Side-chain changes in a minibinder against the tail terminator

The starting design was a 91-residue minibinder, modelled with three strands and a loop lying against its target, the tail terminator protein.

Target sequence: MAQRLEFHNKLVEALGSRNVYFQPPESVQLTYPCIVYERSRADSKFGDNTNWMYTPRYSVTLISRNPDEPVLDVLADMPMSTFERHFVSHNLHHDVFNIYQGV

Starting design: SIAEAQNRVLSFKELAAVLKDIVKDMRKGGRPGWVNLFLYEKDGKTYVEFDMARRNIDSDNPNDFEWEDFDFEVTGVTEAALKALAKELNQ

Predicted structure:
Amino acid sequence: MAQRLEFHNKLVEALGSRNVYFQPPESVQLTYPCIVYERSRADSKFGDNTNWMYTPRYSVTLISRNPDEPVLDVLADMPMSTFERHFVSHNLHHDVFNIYQGV
Amino acid sequence: SIAEAQNRVLSFKELAAVLKDIVKDMRKGGRPGWVNLFLYEKDGKTYVEFDMARRNIDSDNPNDFEWEDFDFEVTGVTEAALKALAKELNQ
């Protein structure tokens, strides 16, 4: 299944660079701006549902020293994208989106 | 081979052996990388999704990774066993 790789490539296109990372370990040293994303668990799929509809949800974070990255508008305009929060840590701006992919 | 493994239903032991070989090959030449494992069900069958990032050997950017994703049909695999395997593979 290439659905996650298709989503990964959409994030690369939105960012305009290959600084897009799926669930990287803490040992990976990031360069900025970057997108770090992870699979969000909407998870009852292992316990109880044979008719379950699979729509992966990703928590997508843009991390940048610039608070006004153009990619923010692209992420906000993606289908089924919801802005969650903004915060600053170690002089890096974090903008978090929840994005559903595939259906 | 990966193609052979994708043509049949794997036990946990068989899955672990296949994934360890893949990770060993990924790390030849000292390339950093990591993997993610996900257990899911589809159409009454159980699968493991294996996501792999490995450093692009032809790039002088240390964060330029190649991304691959493989799915294997499995039987008798628990999430706890898979989580432990993922931790071992990422050491």

On the binder's first strand, W34, N36 and F38 covered the target's F22 and the loop after it. On the second, E49 and D51 formed salt bridges with target R39 and R4. Binder N63, D64 and F65 lay around target R18 and Y21, while W67, D69 and D71 ran along the target's first helix to its amino terminus. All structures and binding effects described here came from prediction, and none from laboratory measurement.

The first variant, F38->L in the binder, was predicted to strengthen binding and became the running best. Phenylalanine had touched target F22, Q23 and R39. Leucine kept F22 and R39, and binder N36 gained a hydrogen bond to the F22 backbone. The smaller side chain may have let the strand settle closer.

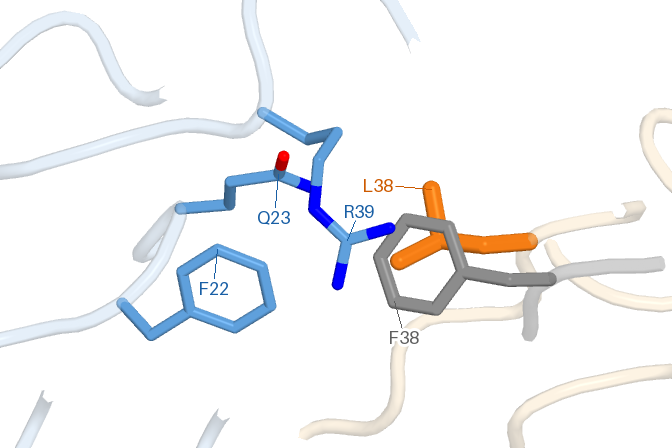
F38->L near target F22, Q23 and R39, with the old side chain gray, the new one orange and target residues blue. The close-ups each come from a single predicted structure, whose polar contacts are dashed; a bond that most other predictions lack is treated as absent in the text.

D64->S came out behind in the prediction and was dropped. The loop aspartate had formed a salt bridge with target R18, whereas serine made no lasting contact, and binder F65 lost its backbone hydrogen bond to R18. New hydrogen bonds to target T31 and Y21 apparently did not compensate.

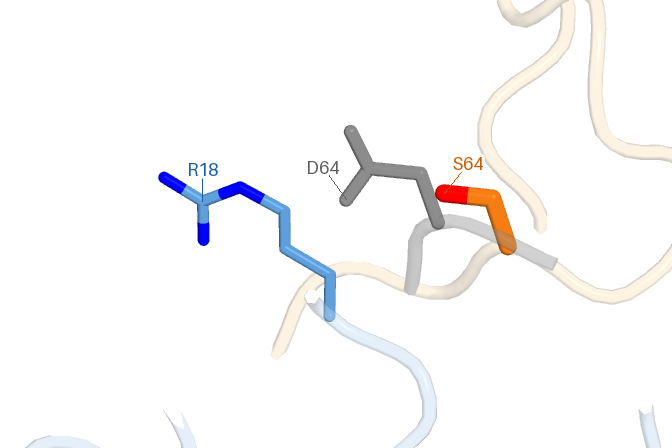
D64->S beside target R18.

Together, D69->T and D71->N were predicted to weaken binding greatly. In the running best, D69 paired with target R4 and rested against L5, while D71 had no stable partner. The variant could not be placed reliably. Losing the charge near R4 is a plausible cause, although the changes were not separated.

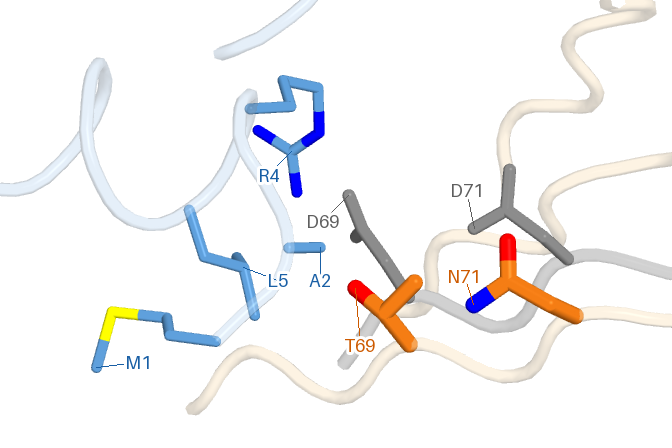
D69->T and D71->N with target M1, A2, R4 and L5.

The N63->E variant was predicted to bind worse. Asparagine had lain against target Y21 and hydrogen-bonded to T31, but glutamate only grazed these residues and Q29. A longer, charged side chain seemed a poor match for this uncharged patch.

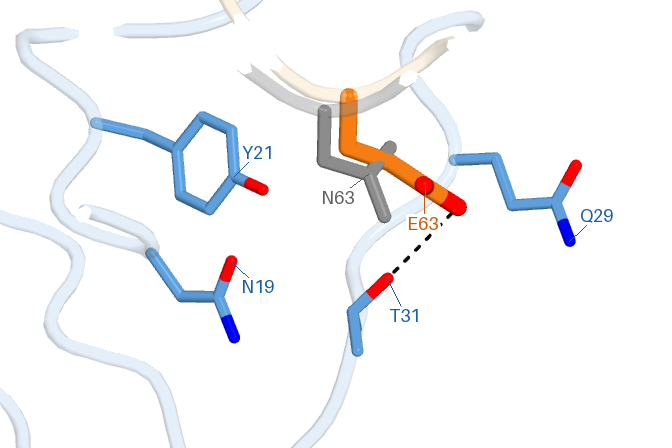
N63->E among target N19, Y21, Q29 and T31.

Combining F65->L with W67->S put the design far behind in the prediction. On the third strand, F65 had contacted target R18, Y21 and V28, and W67 had covered R4, H8, Y21 and F22. No dependable arrangement emerged for the variant, perhaps because removing both rings cost too much buried surface.

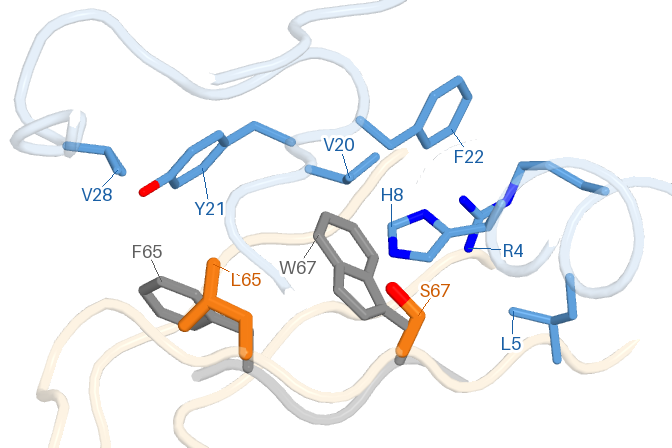
F65->L and W67->S with target R4, L5, H8, Y21, F22 and V28.

W67->E with D71->Y came out ahead in the prediction, and both joined L38 in the running best. Glutamate gave up the tryptophan's contacts with target Y21 and F22 but stayed against H8 and formed a salt bridge with R4. Tyrosine, unlike the unengaged aspartate, lay against target M1 and hydrogen-bonded to its backbone. Nearby, binder D51 gained a salt bridge to R39 as E49 lost one to R4. Either change, or both, could account for the gain.

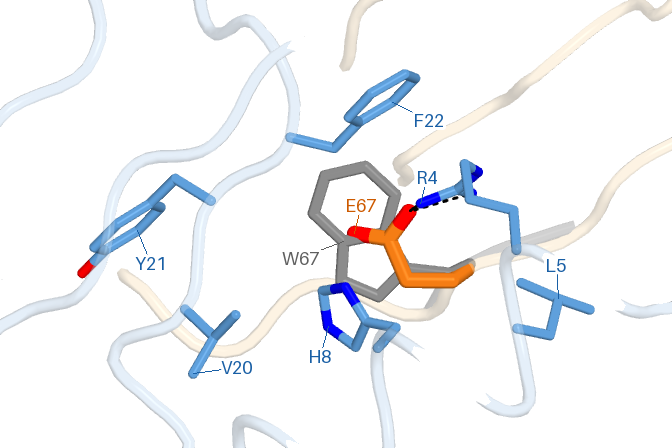
W67->E with target R4, L5, H8, Y21 and F22.

E79->P left predicted binding about the same and was not kept. Neither residue at this position in the binder's third helix engaged the target consistently.

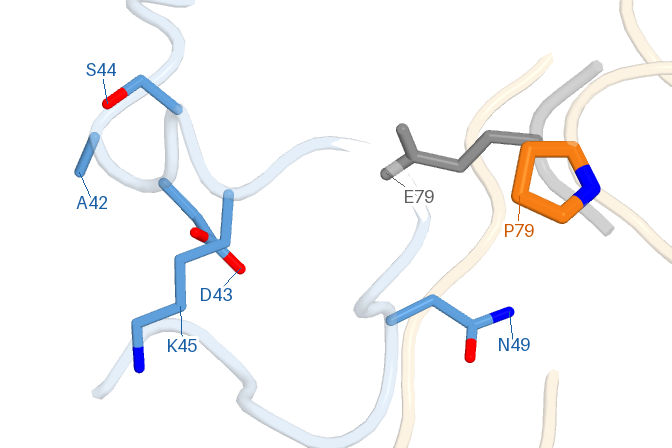
E79->P with target A42, D43, S44, K45 and N49.

K83->E, in the same helix, made no clear difference to the prediction and was set aside. Neither lysine nor glutamate held a target contact, and the bridge from binder D51 to target R39 disappeared without evident cost.

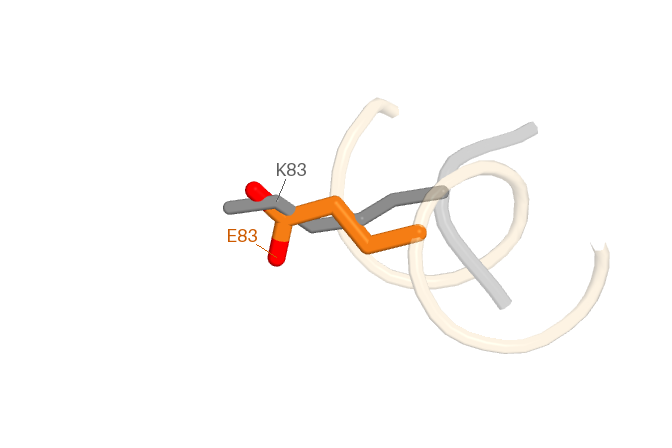
K83->E, with no target residue near enough to draw.

D69->E was predicted to weaken binding. Glutamate kept the aspartate's salt bridge with target R4 and its contact with L5, while binder F65 lost touch with target V28. These contacts do not readily explain the preference for the shorter acid.

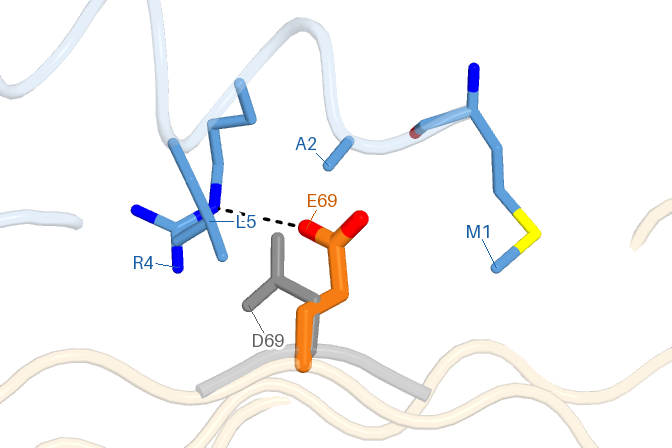
D69->E beside target M1, A2, R4 and L5.

The variant carrying Y40->D and E67->S came out level in the prediction, leaving the running best unchanged. Binder position 40 had no regular partner before or after. Serine at 67 lost the salt bridge and merely brushed target R4, L5 and H8, suggesting that this bridge was dispensable.

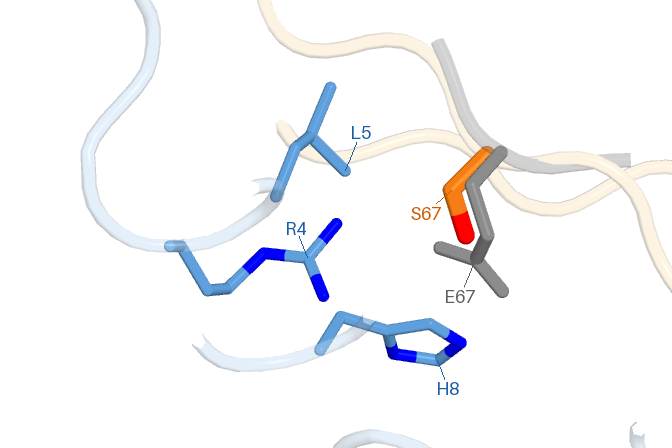
E67->S beside target R4, L5 and H8.

With Y71->V, the design was predicted to bind about as well, and tyrosine stayed. Valine lost the contacts with target M1, and the binder shifted on the target. The hold on the amino terminus therefore seemed to contribute little.

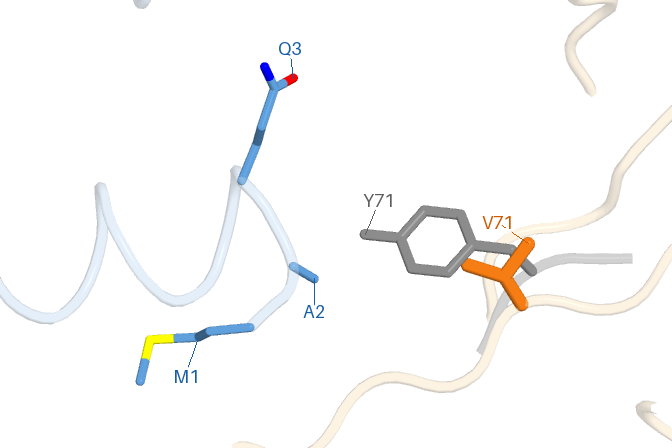
Y71->V near target M1, A2 and Q3.

D51->K was predicted to weaken binding severely. From the second strand, aspartate had touched target F22 and bridged R4 and R39. With lysine, the model found no convincing placement, probably because a positive charge between the arginines would repel them.

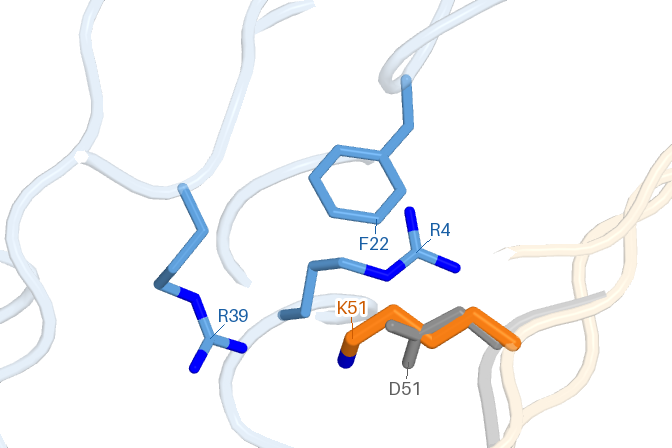
D51->K with target R4, F22 and R39.

The N56->D variant was predicted to bind better and became the running best. The loop asparagine had made no persistent contact, but aspartate formed a salt bridge with target R18, alongside binder D64. Adding charge with almost no change in shape apparently outweighed a lost contact between binder N63 and target Y21.

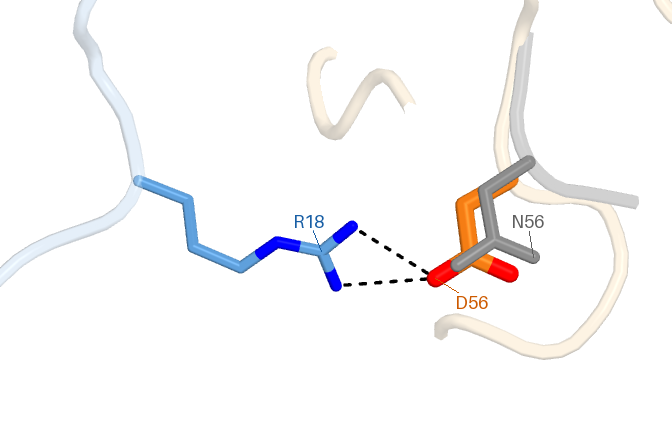
N56->D beside target R18.

N36->H neither strengthened nor weakened predicted binding appreciably and was not adopted. Like asparagine, histidine lay against target F22 and Q23 and hydrogen-bonded to Q23, although its backbone partner moved from F22 to Q23. Either polar side chain seemed able to serve here.

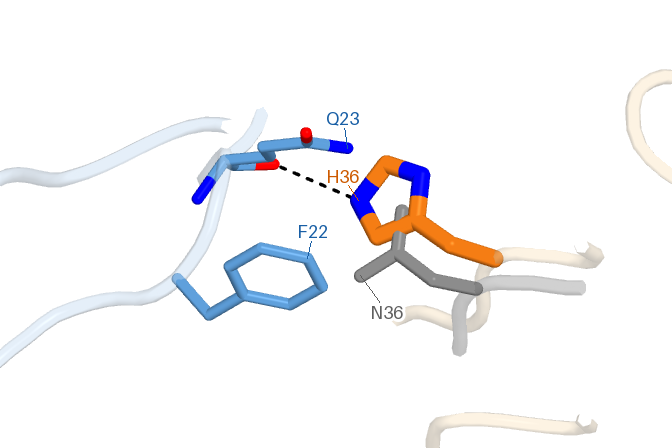
N36->H against target F22 and Q23.

W34->M fell far behind in the prediction. Tryptophan had hydrogen-bonded to the backbone of target F22 and nestled against P24, P25 and V28, whereas the variant's position on the target was uncertain. Methionine offers neither a flat ring for the prolines nor a side-chain hydrogen-bond donor, which may explain the loss.

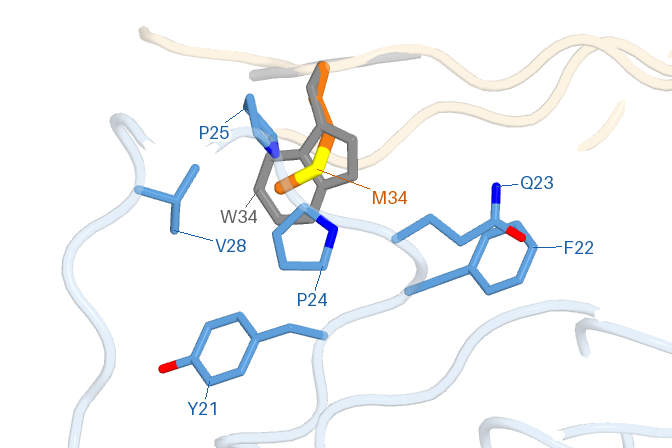
W34->M, with the variant laid onto the earlier design's pose, near target Y21, F22, Q23, P24, P25 and V28.

For E67->Q, predicted binding was essentially unchanged, and glutamate was retained. Glutamine replaced the salt bridge to target R4 with a hydrogen bond, kept H8 and also touched L5, again suggesting that charge was optional here.

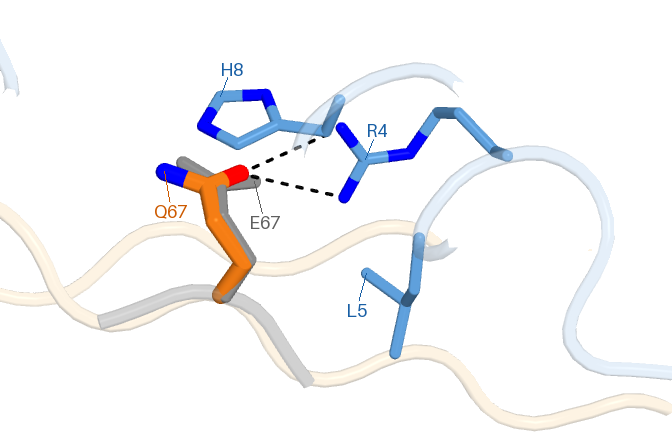
E67->Q with target R4, L5 and H8.

A variant pairing D64->S with F65->E was predicted to bind far worse. D64 and F65 had both held target R18, with F65 also against Y21, but their replacements scarcely reached R18. The binder shifted, and its D56 and N63 lost their bonds to target R18 and T31. D64->S alone had been unfavorable in an earlier design, so the share due to F65->E remained unclear.

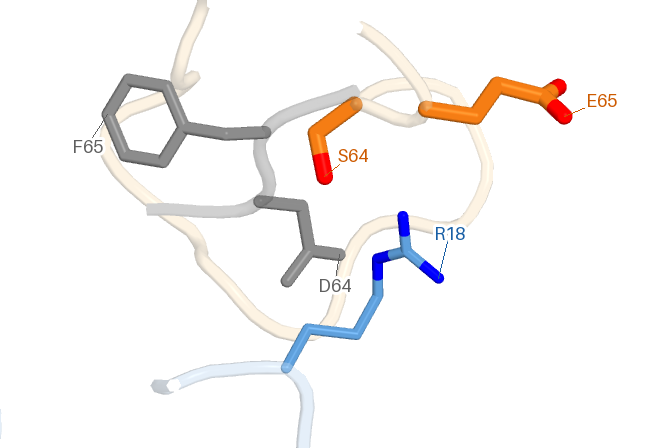
D64->S and F65->E near target R18, with the old binder laid onto the new pose.

The best design overall carried F38->L, N56->D, W67->E and D71->Y. It was predicted to bind far better than the starting design, with a confidently modelled interface.

Final design: SIAEAQNRVLSFKELAAVLKDIVKDMRKGGRPGWVNLLLYEKDGKTYVEFDMARRDIDSDNPNDFEEEDFYFEVTGVTEAALKALAKELNQ

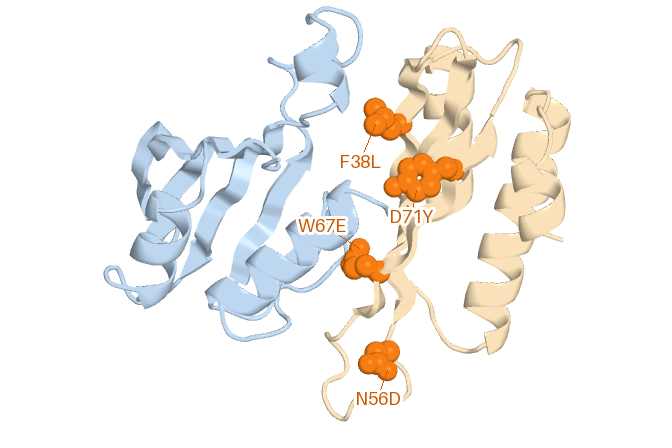
The whole final complex, with the target pale blue, the binder pale orange and side chains that differ from the start as orange spheres.

Overall, the predictions favored a binder that meets this target's arginines with acids: D51 between R4 and R39, D69 at R4, and D56 with D64 at R18. Around the target's Y21 to T31 stretch, they favored tryptophan at binder position 34, a hydrogen-bonding side chain at 36, leucine over phenylalanine at 38 and asparagine over glutamate at 63. Binder F65 probably helps too, although it was never changed alone. Positions 67, 71, 79 and 83 were more tolerant. The changes to avoid, by these predictions, are a positive charge at 51, loss of the ring at 34, removal of the acid at 64 and lengthening of the one at 69.